Interviewer: This site, on an HPt domain-containing protein from Flavobacteriales, sets greasy helical surfaces beside acidic side chains. A binder has to cover the grease without stranding the charges.

The target is MEMHPRFDQYDAIFGDDPQAYQEFLEALEATLIKSKRNLLEAAAAQDWNVISATRHSLKPTMTLLGAEPVNDLLHQWRPSMSALDPSALDAMLSLVLDAIADKKAKTA

The starting nanobody is QVQLVESGGGLVQAGGSLRLSCAASGFTFDDYILWWYRQAPGKEREWVAAIMADMDISWYADSVKGRFTISRDNAKNTVYLQMNSLKPEDTAVYYCNVRGFSRGGRLYNYWGQGTQVTVSA

A model of the two together, with the target as the first chain:
Amino acid sequence: MEMHPRFDQYDAIFGDDPQAYQEFLEALEATLIKSKRNLLEAAAAQDWNVISATRHSLKPTMTLLGAEPVNDLLHQWRPSMSALDPSALDAMLSLVLDAIADKKAKTA
Amino acid sequence: QVQLVESGGGLVQAGGSLRLSCAASGFTFDDYILWWYRQAPGKEREWVAAIMADMDISWYADSVKGRFTISRDNAKNTVYLQMNSLKPEDTAVYYCNVRGFSRGGRLYNYWGQGTQVTVSA
């Protein structure tokens, strides 16, 4: 599986506001670290309310980053599907976080 | 047709508070970033605060951190800017702005007409 997060849509949104973009990337990174931790804990506890809320919150941002495999995986994290794969989620969100860190370094 | 209408501006003494509203019509807040900008007389327009439509992420310019809070009510298509501990240097026309991509992949960038905030010494 190969996922390459993209920033071309966020580049267009932020235009020539580099300070705002850096602040956004920092806030996004911090929120995704917390979301990843919350999802992994919720999977272990089978806390479907947390899983559902976090899935819905992440979906538009993962779409804009081109990280659709995250959305596809979390679509399967439902009581009716019983196919939880926390290792796959950890790996995918870690790739997104790495891409954000690289983007921050390039625009710093 | 997309419209952004700011309200809540006015005259306030230093140390006071105001709450600005930006009501949107003609689209729903979905996949957009919603911004407050301001422009003081003789200065360029500057970014103040931003909030994502879908995630609980907001961020602020250094000059307003700890004093201003952006929030939204997606059911009302409205974004707010709570401004506390106002200073004379906060005097400006405040603009609401929405930027993002439609589901068809087209970039949108919409501005309101602004609301005046005046902070007296």

Numbering runs sequentially along each chain, without an antibody scheme. What are we judging?

Designer: Structures and binding effects alike are predictions from modelled interfaces, not measurements. Each mutant of the nanobody is compared with the parent, the best design so far.

Interviewer: What does R99G do in CDR3?

Designer: It is strongly disfavored by the calculation. The arginine forms a salt bridge with target D17 and a hydrogen bond to the backbone of I13. Glycine can supply neither, and the mutant has no reliable docking position.

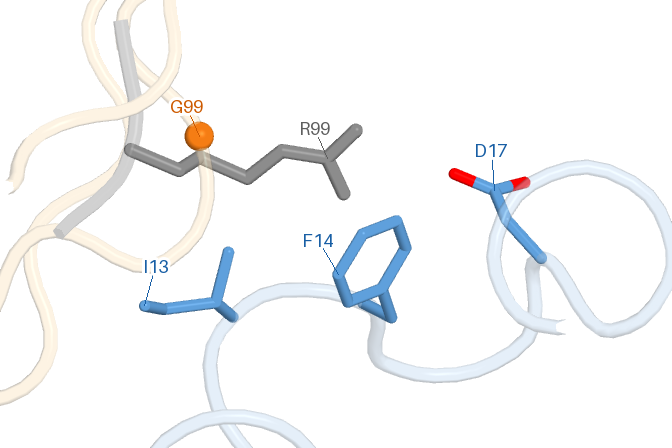
R99G laid onto the parent's pose, with the old side chain gray, the new residue orange, and target I13, F14 and D17 blue. Each close-up shows one of several predicted models, with close polar atoms joined by dashes; some don't hold up in repeat predictions, and the text doesn't count them.

Interviewer: And F101L, in the same loop?

Designer: The calculation is indifferent, so phenylalanine stays. Leucine gives up target A12 but still rests against Q9 and I13, suggesting that an aliphatic side chain can do much of the ring's work.

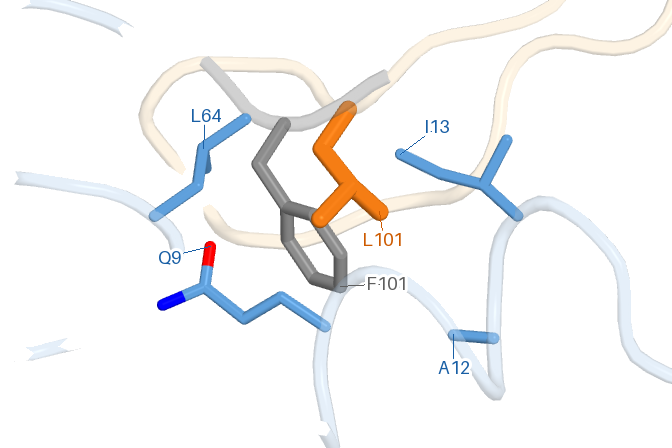
F101L beside target Q9, A12, I13 and L64.

Interviewer: What about L107G, further along CDR3?

Designer: That is favored by the calculation and becomes the parent. Leucine lies against target A12, whereas glycine only grazes I13. Elsewhere, binder I33 gains target F24, M52 gains T61 and W59 gains A27, though other contacts go. Removing bulk may let the binder settle differently.

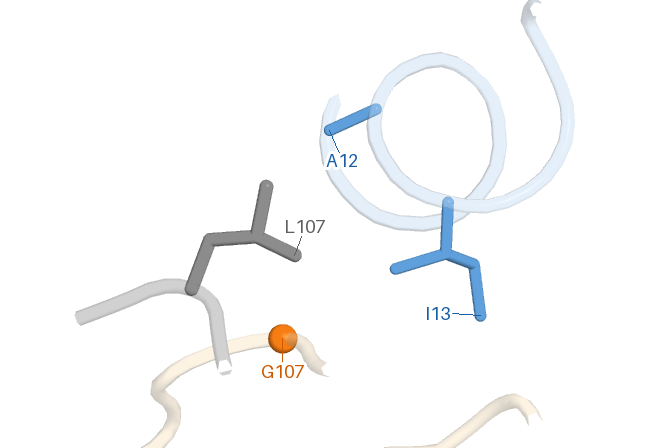
L107G near target A12 and I13.

Interviewer: How does G100E fare in CDR3?

Designer: The calculation disfavors it heavily. Glycine skims target I13, glutamate finds no lasting partner, and binder Y37, in the framework, loses its hydrogen bond to target D17. Extra negative charge may be unwelcome near this acidic patch.

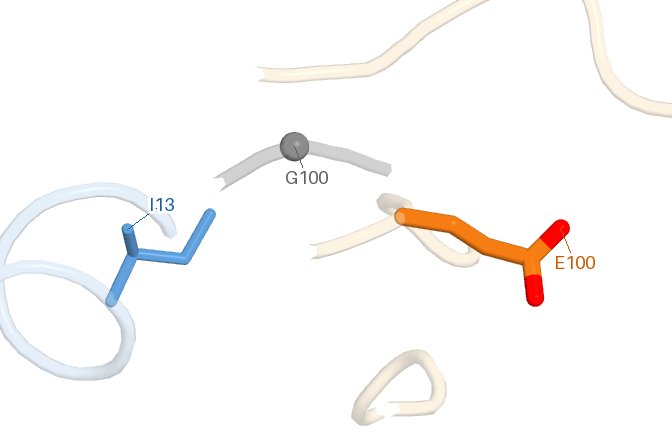
G100E with target I13.

Interviewer: Then N109F, late in CDR3?

Designer: It is sharply disfavored. In this parent, the asparagine hydrogen-bonds to target D16. Phenylalanine cannot donate that bond and makes no stable contact in exchange, while binder F101 slips off target Y10.

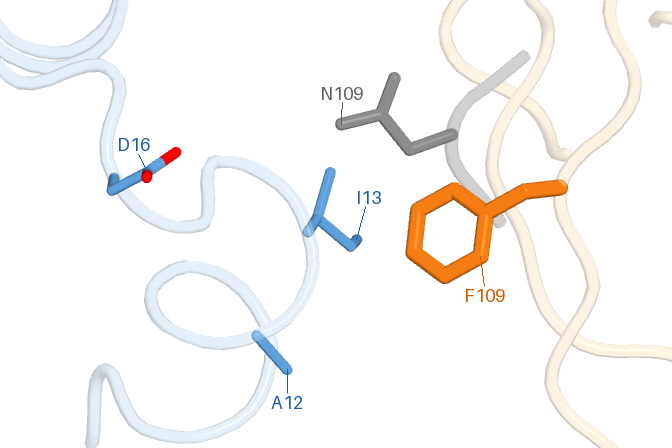
N109F near target A12, I13 and D16.

Interviewer: What happens with W59Y in CDR2?

Designer: The calculation disfavors it by a wide margin. Tryptophan spreads across E23, F24 and A27 on a target helix, but with tyrosine no trustworthy pose emerges. The smaller, more polar ring probably covers that surface poorly.

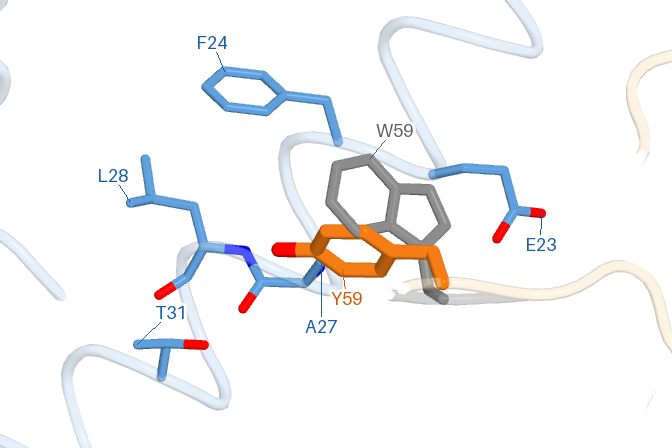
W59Y laid onto the parent's pose, with target E23, F24 and A27.

Interviewer: And R99K?

Designer: Disfavored. Lysine still lies against target I13 and F14, but lacks arginine's backbone hydrogen bond and its salt bridges, which in this parent reach both D16 and D17. Binder N109 also releases D16. Charge alone seems insufficient, since arginine's flat guanidinium group can donate in several directions at once.

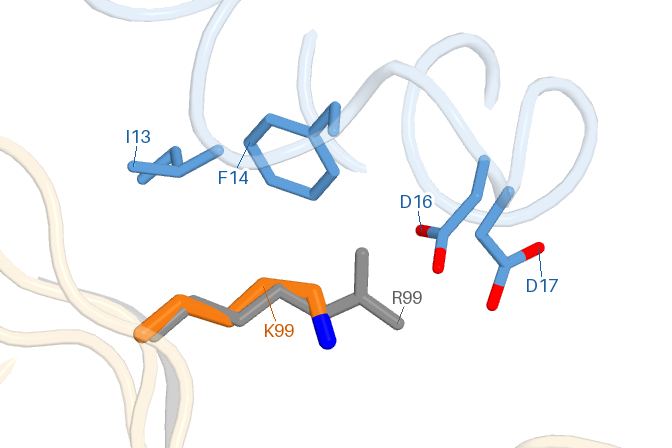
R99K with target I13, F14, D16 and D17.

Interviewer: What of D31E+W35D+M52L+M55H, across CDR1 and CDR2?

Designer: The set is strongly disfavored, and its placement is uncertain. In the parent, D31 touches target P60, W35 covers F14, A20 and F24, and the methionines reach F24, L28, T61 and their neighbors. Putting aspartate against that hydrophobic surface looks costly, but no single mutation can be blamed.

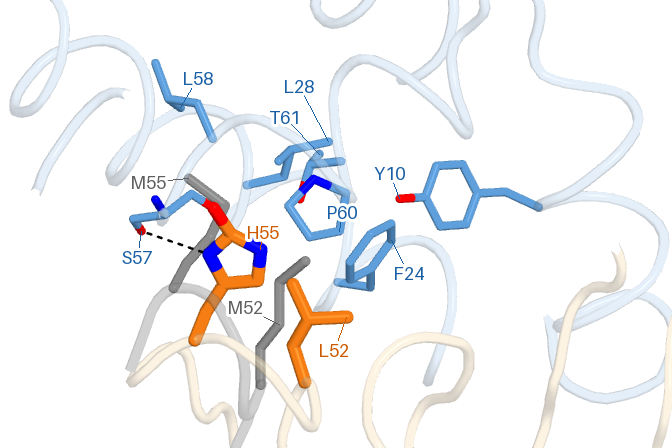
M55H and M52L, with target residues including F24, L28 and T61.

Interviewer: How about D54A in CDR2?

Designer: The calculation favors it, and it is carried forward. Both residues sit against target P60, so the contacts don't explain the gain. Plausibly, alanine suits the nonpolar proline ring and avoids the cost of stripping water from a carboxylate.

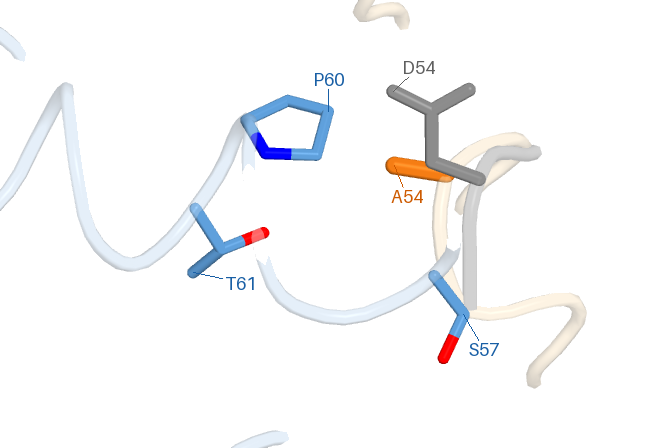
D54A beside target S57, P60 and T61.

Interviewer: What comes of R99N+F101D+G105I+Y108D, all in CDR3?

Designer: Together they are heavily disfavored. Asparagine loses the arginine's hold on target I13 and D16, and D101 merely brushes L64, where phenylalanine also covers Q9, Y10 and I13. Positions 105 and 108 lose their faint contacts, and the binder shifts. The loop probably suffers from both lost packing and added negative charge.

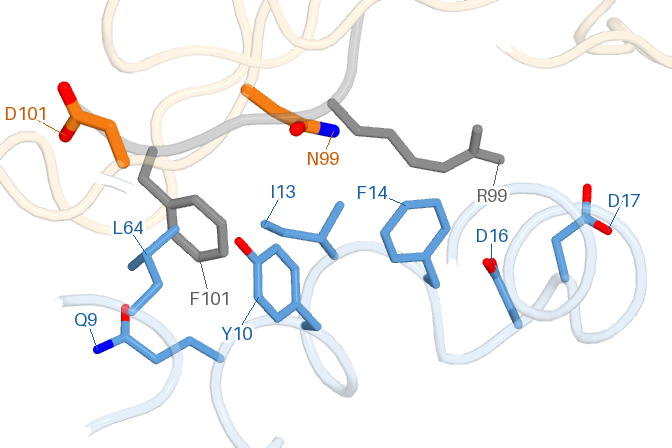
R99N and F101D, with target residues including Y10, I13, D16 and L64.

Interviewer: And N109G?

Designer: Again the calculation is strongly against it. The hydrogen bond to target D16 disappears, as does binder Y37's bond to D17. Since both a large ring and no side chain fare badly, the amide itself seems to matter.

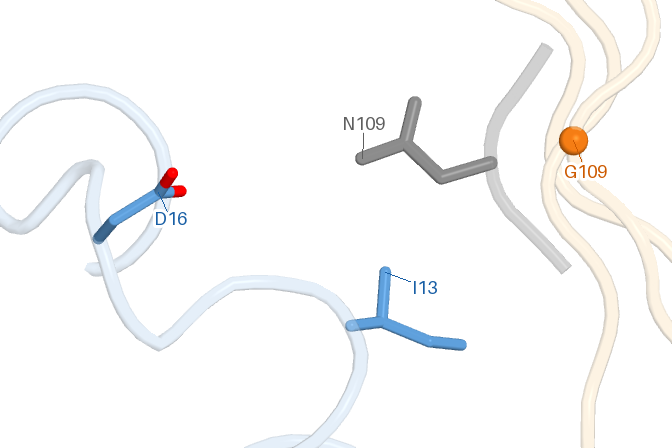
N109G near target I13 and D16.

Interviewer: Where does W59S land?

Designer: It is disfavored by a large margin. Serine keeps target E23 but leaves F24 and A27, and across the interface binder R99, F101 and N109 all lose contacts. Taken with the tyrosine result, this suggests that tryptophan's broad ring steadies the whole pose.

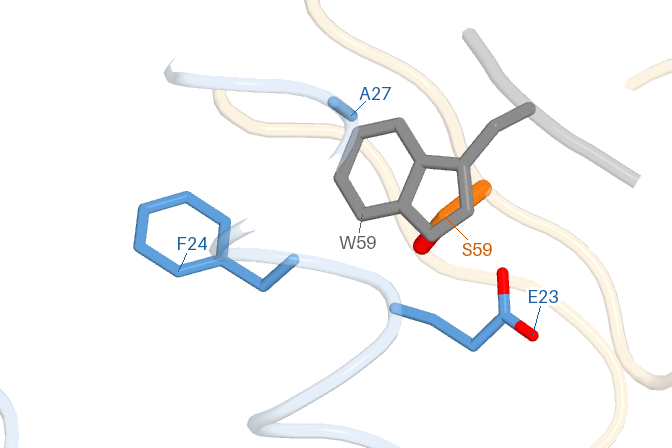
W59S against target E23, F24 and A27.

Interviewer: What does G105Y do to CDR3?

Designer: The calculation strongly disfavors it. Glycine just reaches target Q9, while tyrosine finds no steady partner, and binder D31, W35 and R99 each lose some packing. The loop may need glycine's backbone freedom, though the contacts cannot establish that.

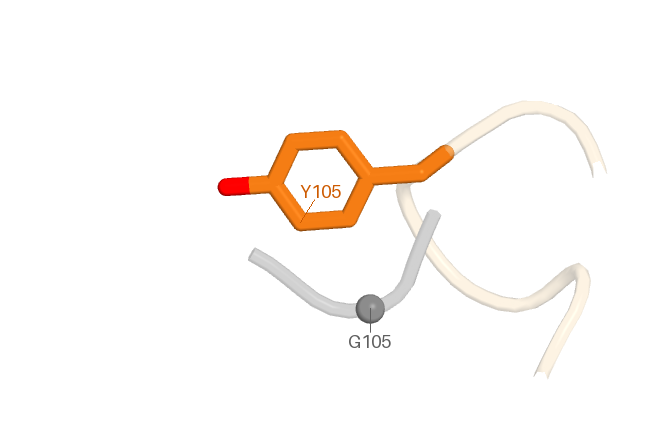
G105Y with the parent laid onto the new pose, and no target residue close enough to draw.

Interviewer: And M55Y+I57P+R99Q+G105S?

Designer: That combination is severely disfavored, with no dependable binding mode. Binder M55 normally nestles among target L28, T31, L32, L58 and T61, and I57 meets A27 and T31. Proline could distort CDR2, while CDR3 gives up its arginine and a glycine. Their separate effects are unknown.

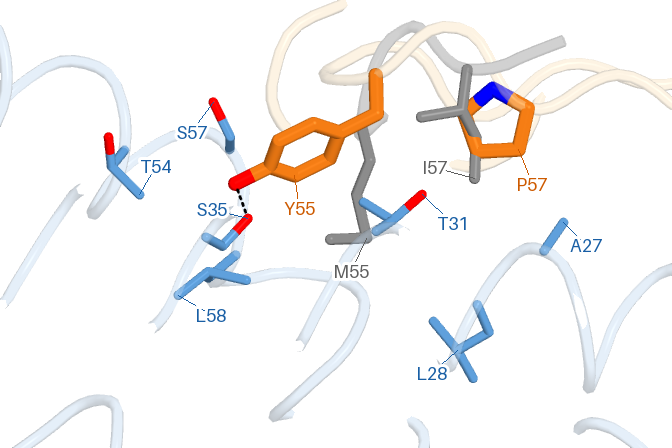
M55Y and I57P, with target residues including A27, L28, T31 and L58.

Interviewer: What about G100N?

Designer: It is disfavored, though less than glutamate was. Asparagine makes no lasting contact where glycine skims target I13, the pose moves, and binder Y37 again loses target D17. Charge therefore cannot be the whole story; these polar side chains may unsettle the loop.

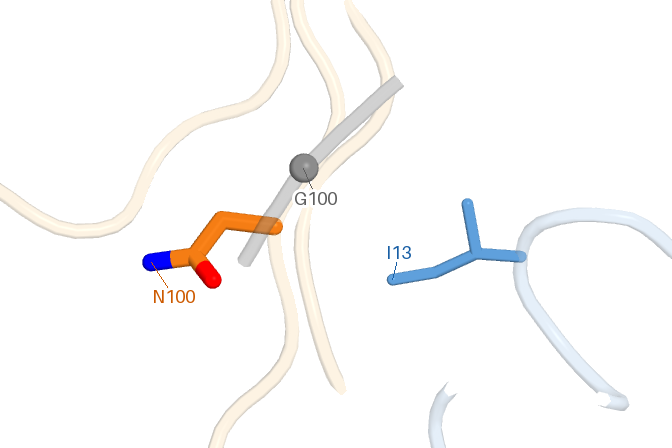
G100N with target I13.

Interviewer: How does M52L+I57V+G100F+S102D come out?

Designer: This mutant is favored by the calculation and becomes the parent. In CDR2, L52 keeps target F24 but drops T61, and V57 keeps T31 but drops A27. In CDR3, neither F100 nor D102 holds on to the target. The contacts don't account for the gain, and no mutation can take the credit alone. Still, position 100 evidently need not be glycine in this setting.

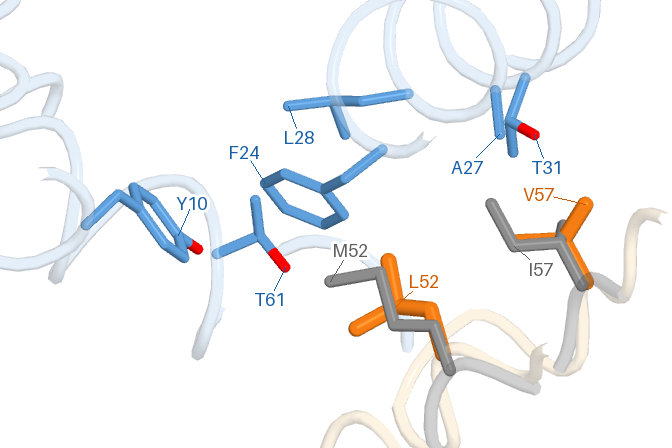
M52L and I57V, with target residues including F24, A27, T31 and T61.

Interviewer: And S58I in CDR2?

Designer: The calculation disfavors it, even though binder V57 picks up target A27. Neither serine nor isoleucine has a stable target contact, so the interface offers no clear reason.

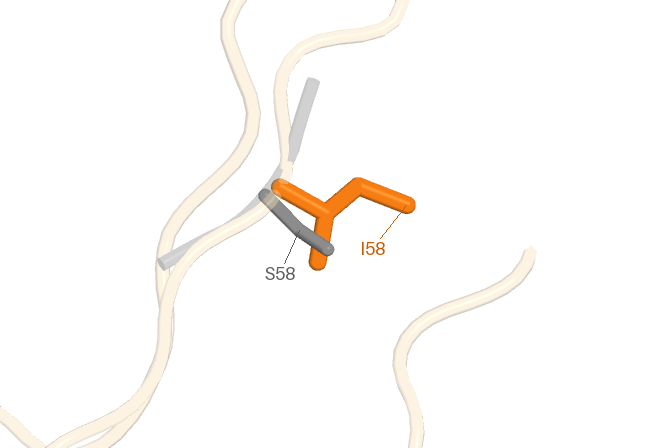
S58I, with no target residue close enough to draw.

Interviewer: What about L52M+F101Y+G105S+G107N?

Designer: These are strongly disfavored as a group. M52 keeps target F24, and N107 gains a hydrogen bond to the backbone of A12. However, Y101 loses Y10, serine lacks the backbone hydrogen bond that G105 now makes to Q9, and binder N109 releases D16. The new bond apparently cannot repay the disturbance to CDR3.

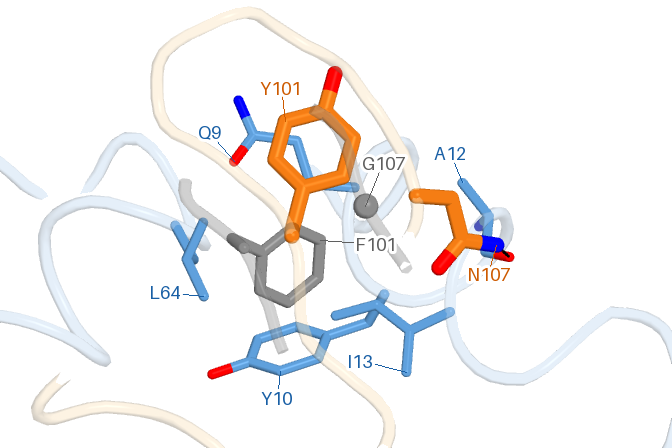
F101Y and G107N near target Q9, Y10, A12, I13 and L64.

Interviewer: And N109E?

Designer: It is heavily disfavored by the calculation. Here asparagine hydrogen-bonds to target D16 and the backbone of I13. Glutamate loses both bonds and brings like charge up to D16, while binder R99 switches its salt bridge from D16 to D17. Repulsion probably compounds the missing donor.

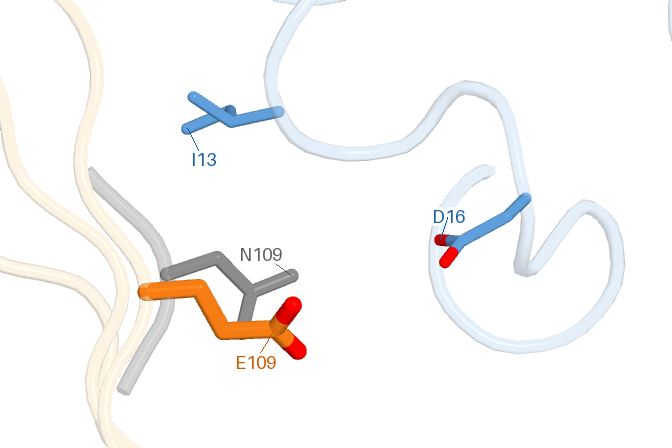
N109E beside target I13 and D16.

Interviewer: Which design comes out best overall?

Designer: The one carrying M52L+D54A+I57V+G100F+S102D+L107G. The calculation strongly favors it over the start, and its predicted interface is confident.

Its sequence is QVQLVESGGGLVQAGGSLRLSCAASGFTFDDYILWWYRQAPGKEREWVAAILAAMDVSWYADSVKGRFTISRDNAKNTVYLQMNSLKPEDTAVYYCNVRFFDRGGRGYNYWGQGTQVTVSA

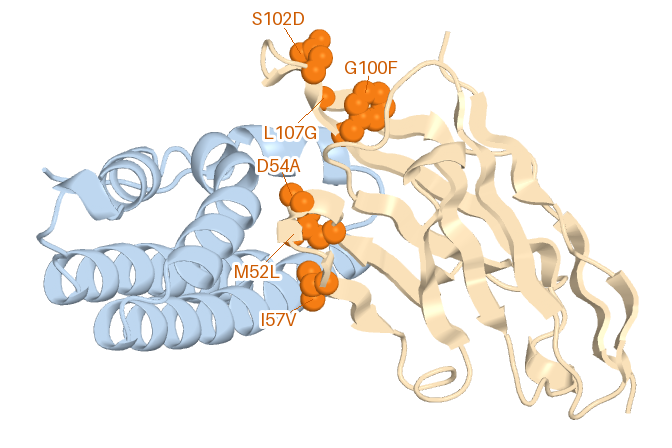
The final complex, with the target pale blue, the binder pale orange, and side chains that differ from the start as orange spheres.

Interviewer: So what does this target want from a binder?

Designer: The predictions favor hydrogen-bond donors at its acidic loop and hydrophobic cover on its helices. Binder R99 and N109 engage target D16 and the I13 backbone, and every replacement tried at either position fares worse. Binder Y37 bonds to target D17.

On the helices, the predictions favor tryptophan at 59, over target E23, F24 and A27. Binder I33, W35, L52, M55 and V57 extend the cover across target F14, F24, T31 and L58, though none is tested alone. Position 101 takes phenylalanine or, in the starting design, leucine. Small residues suit the edges: alanine at 54 against target P60, and glycine at 105 and 107.

The things to avoid are negative charge facing target D16, a smaller side chain at binder 59, lone polar substitutions at 100, and added bulk at 105.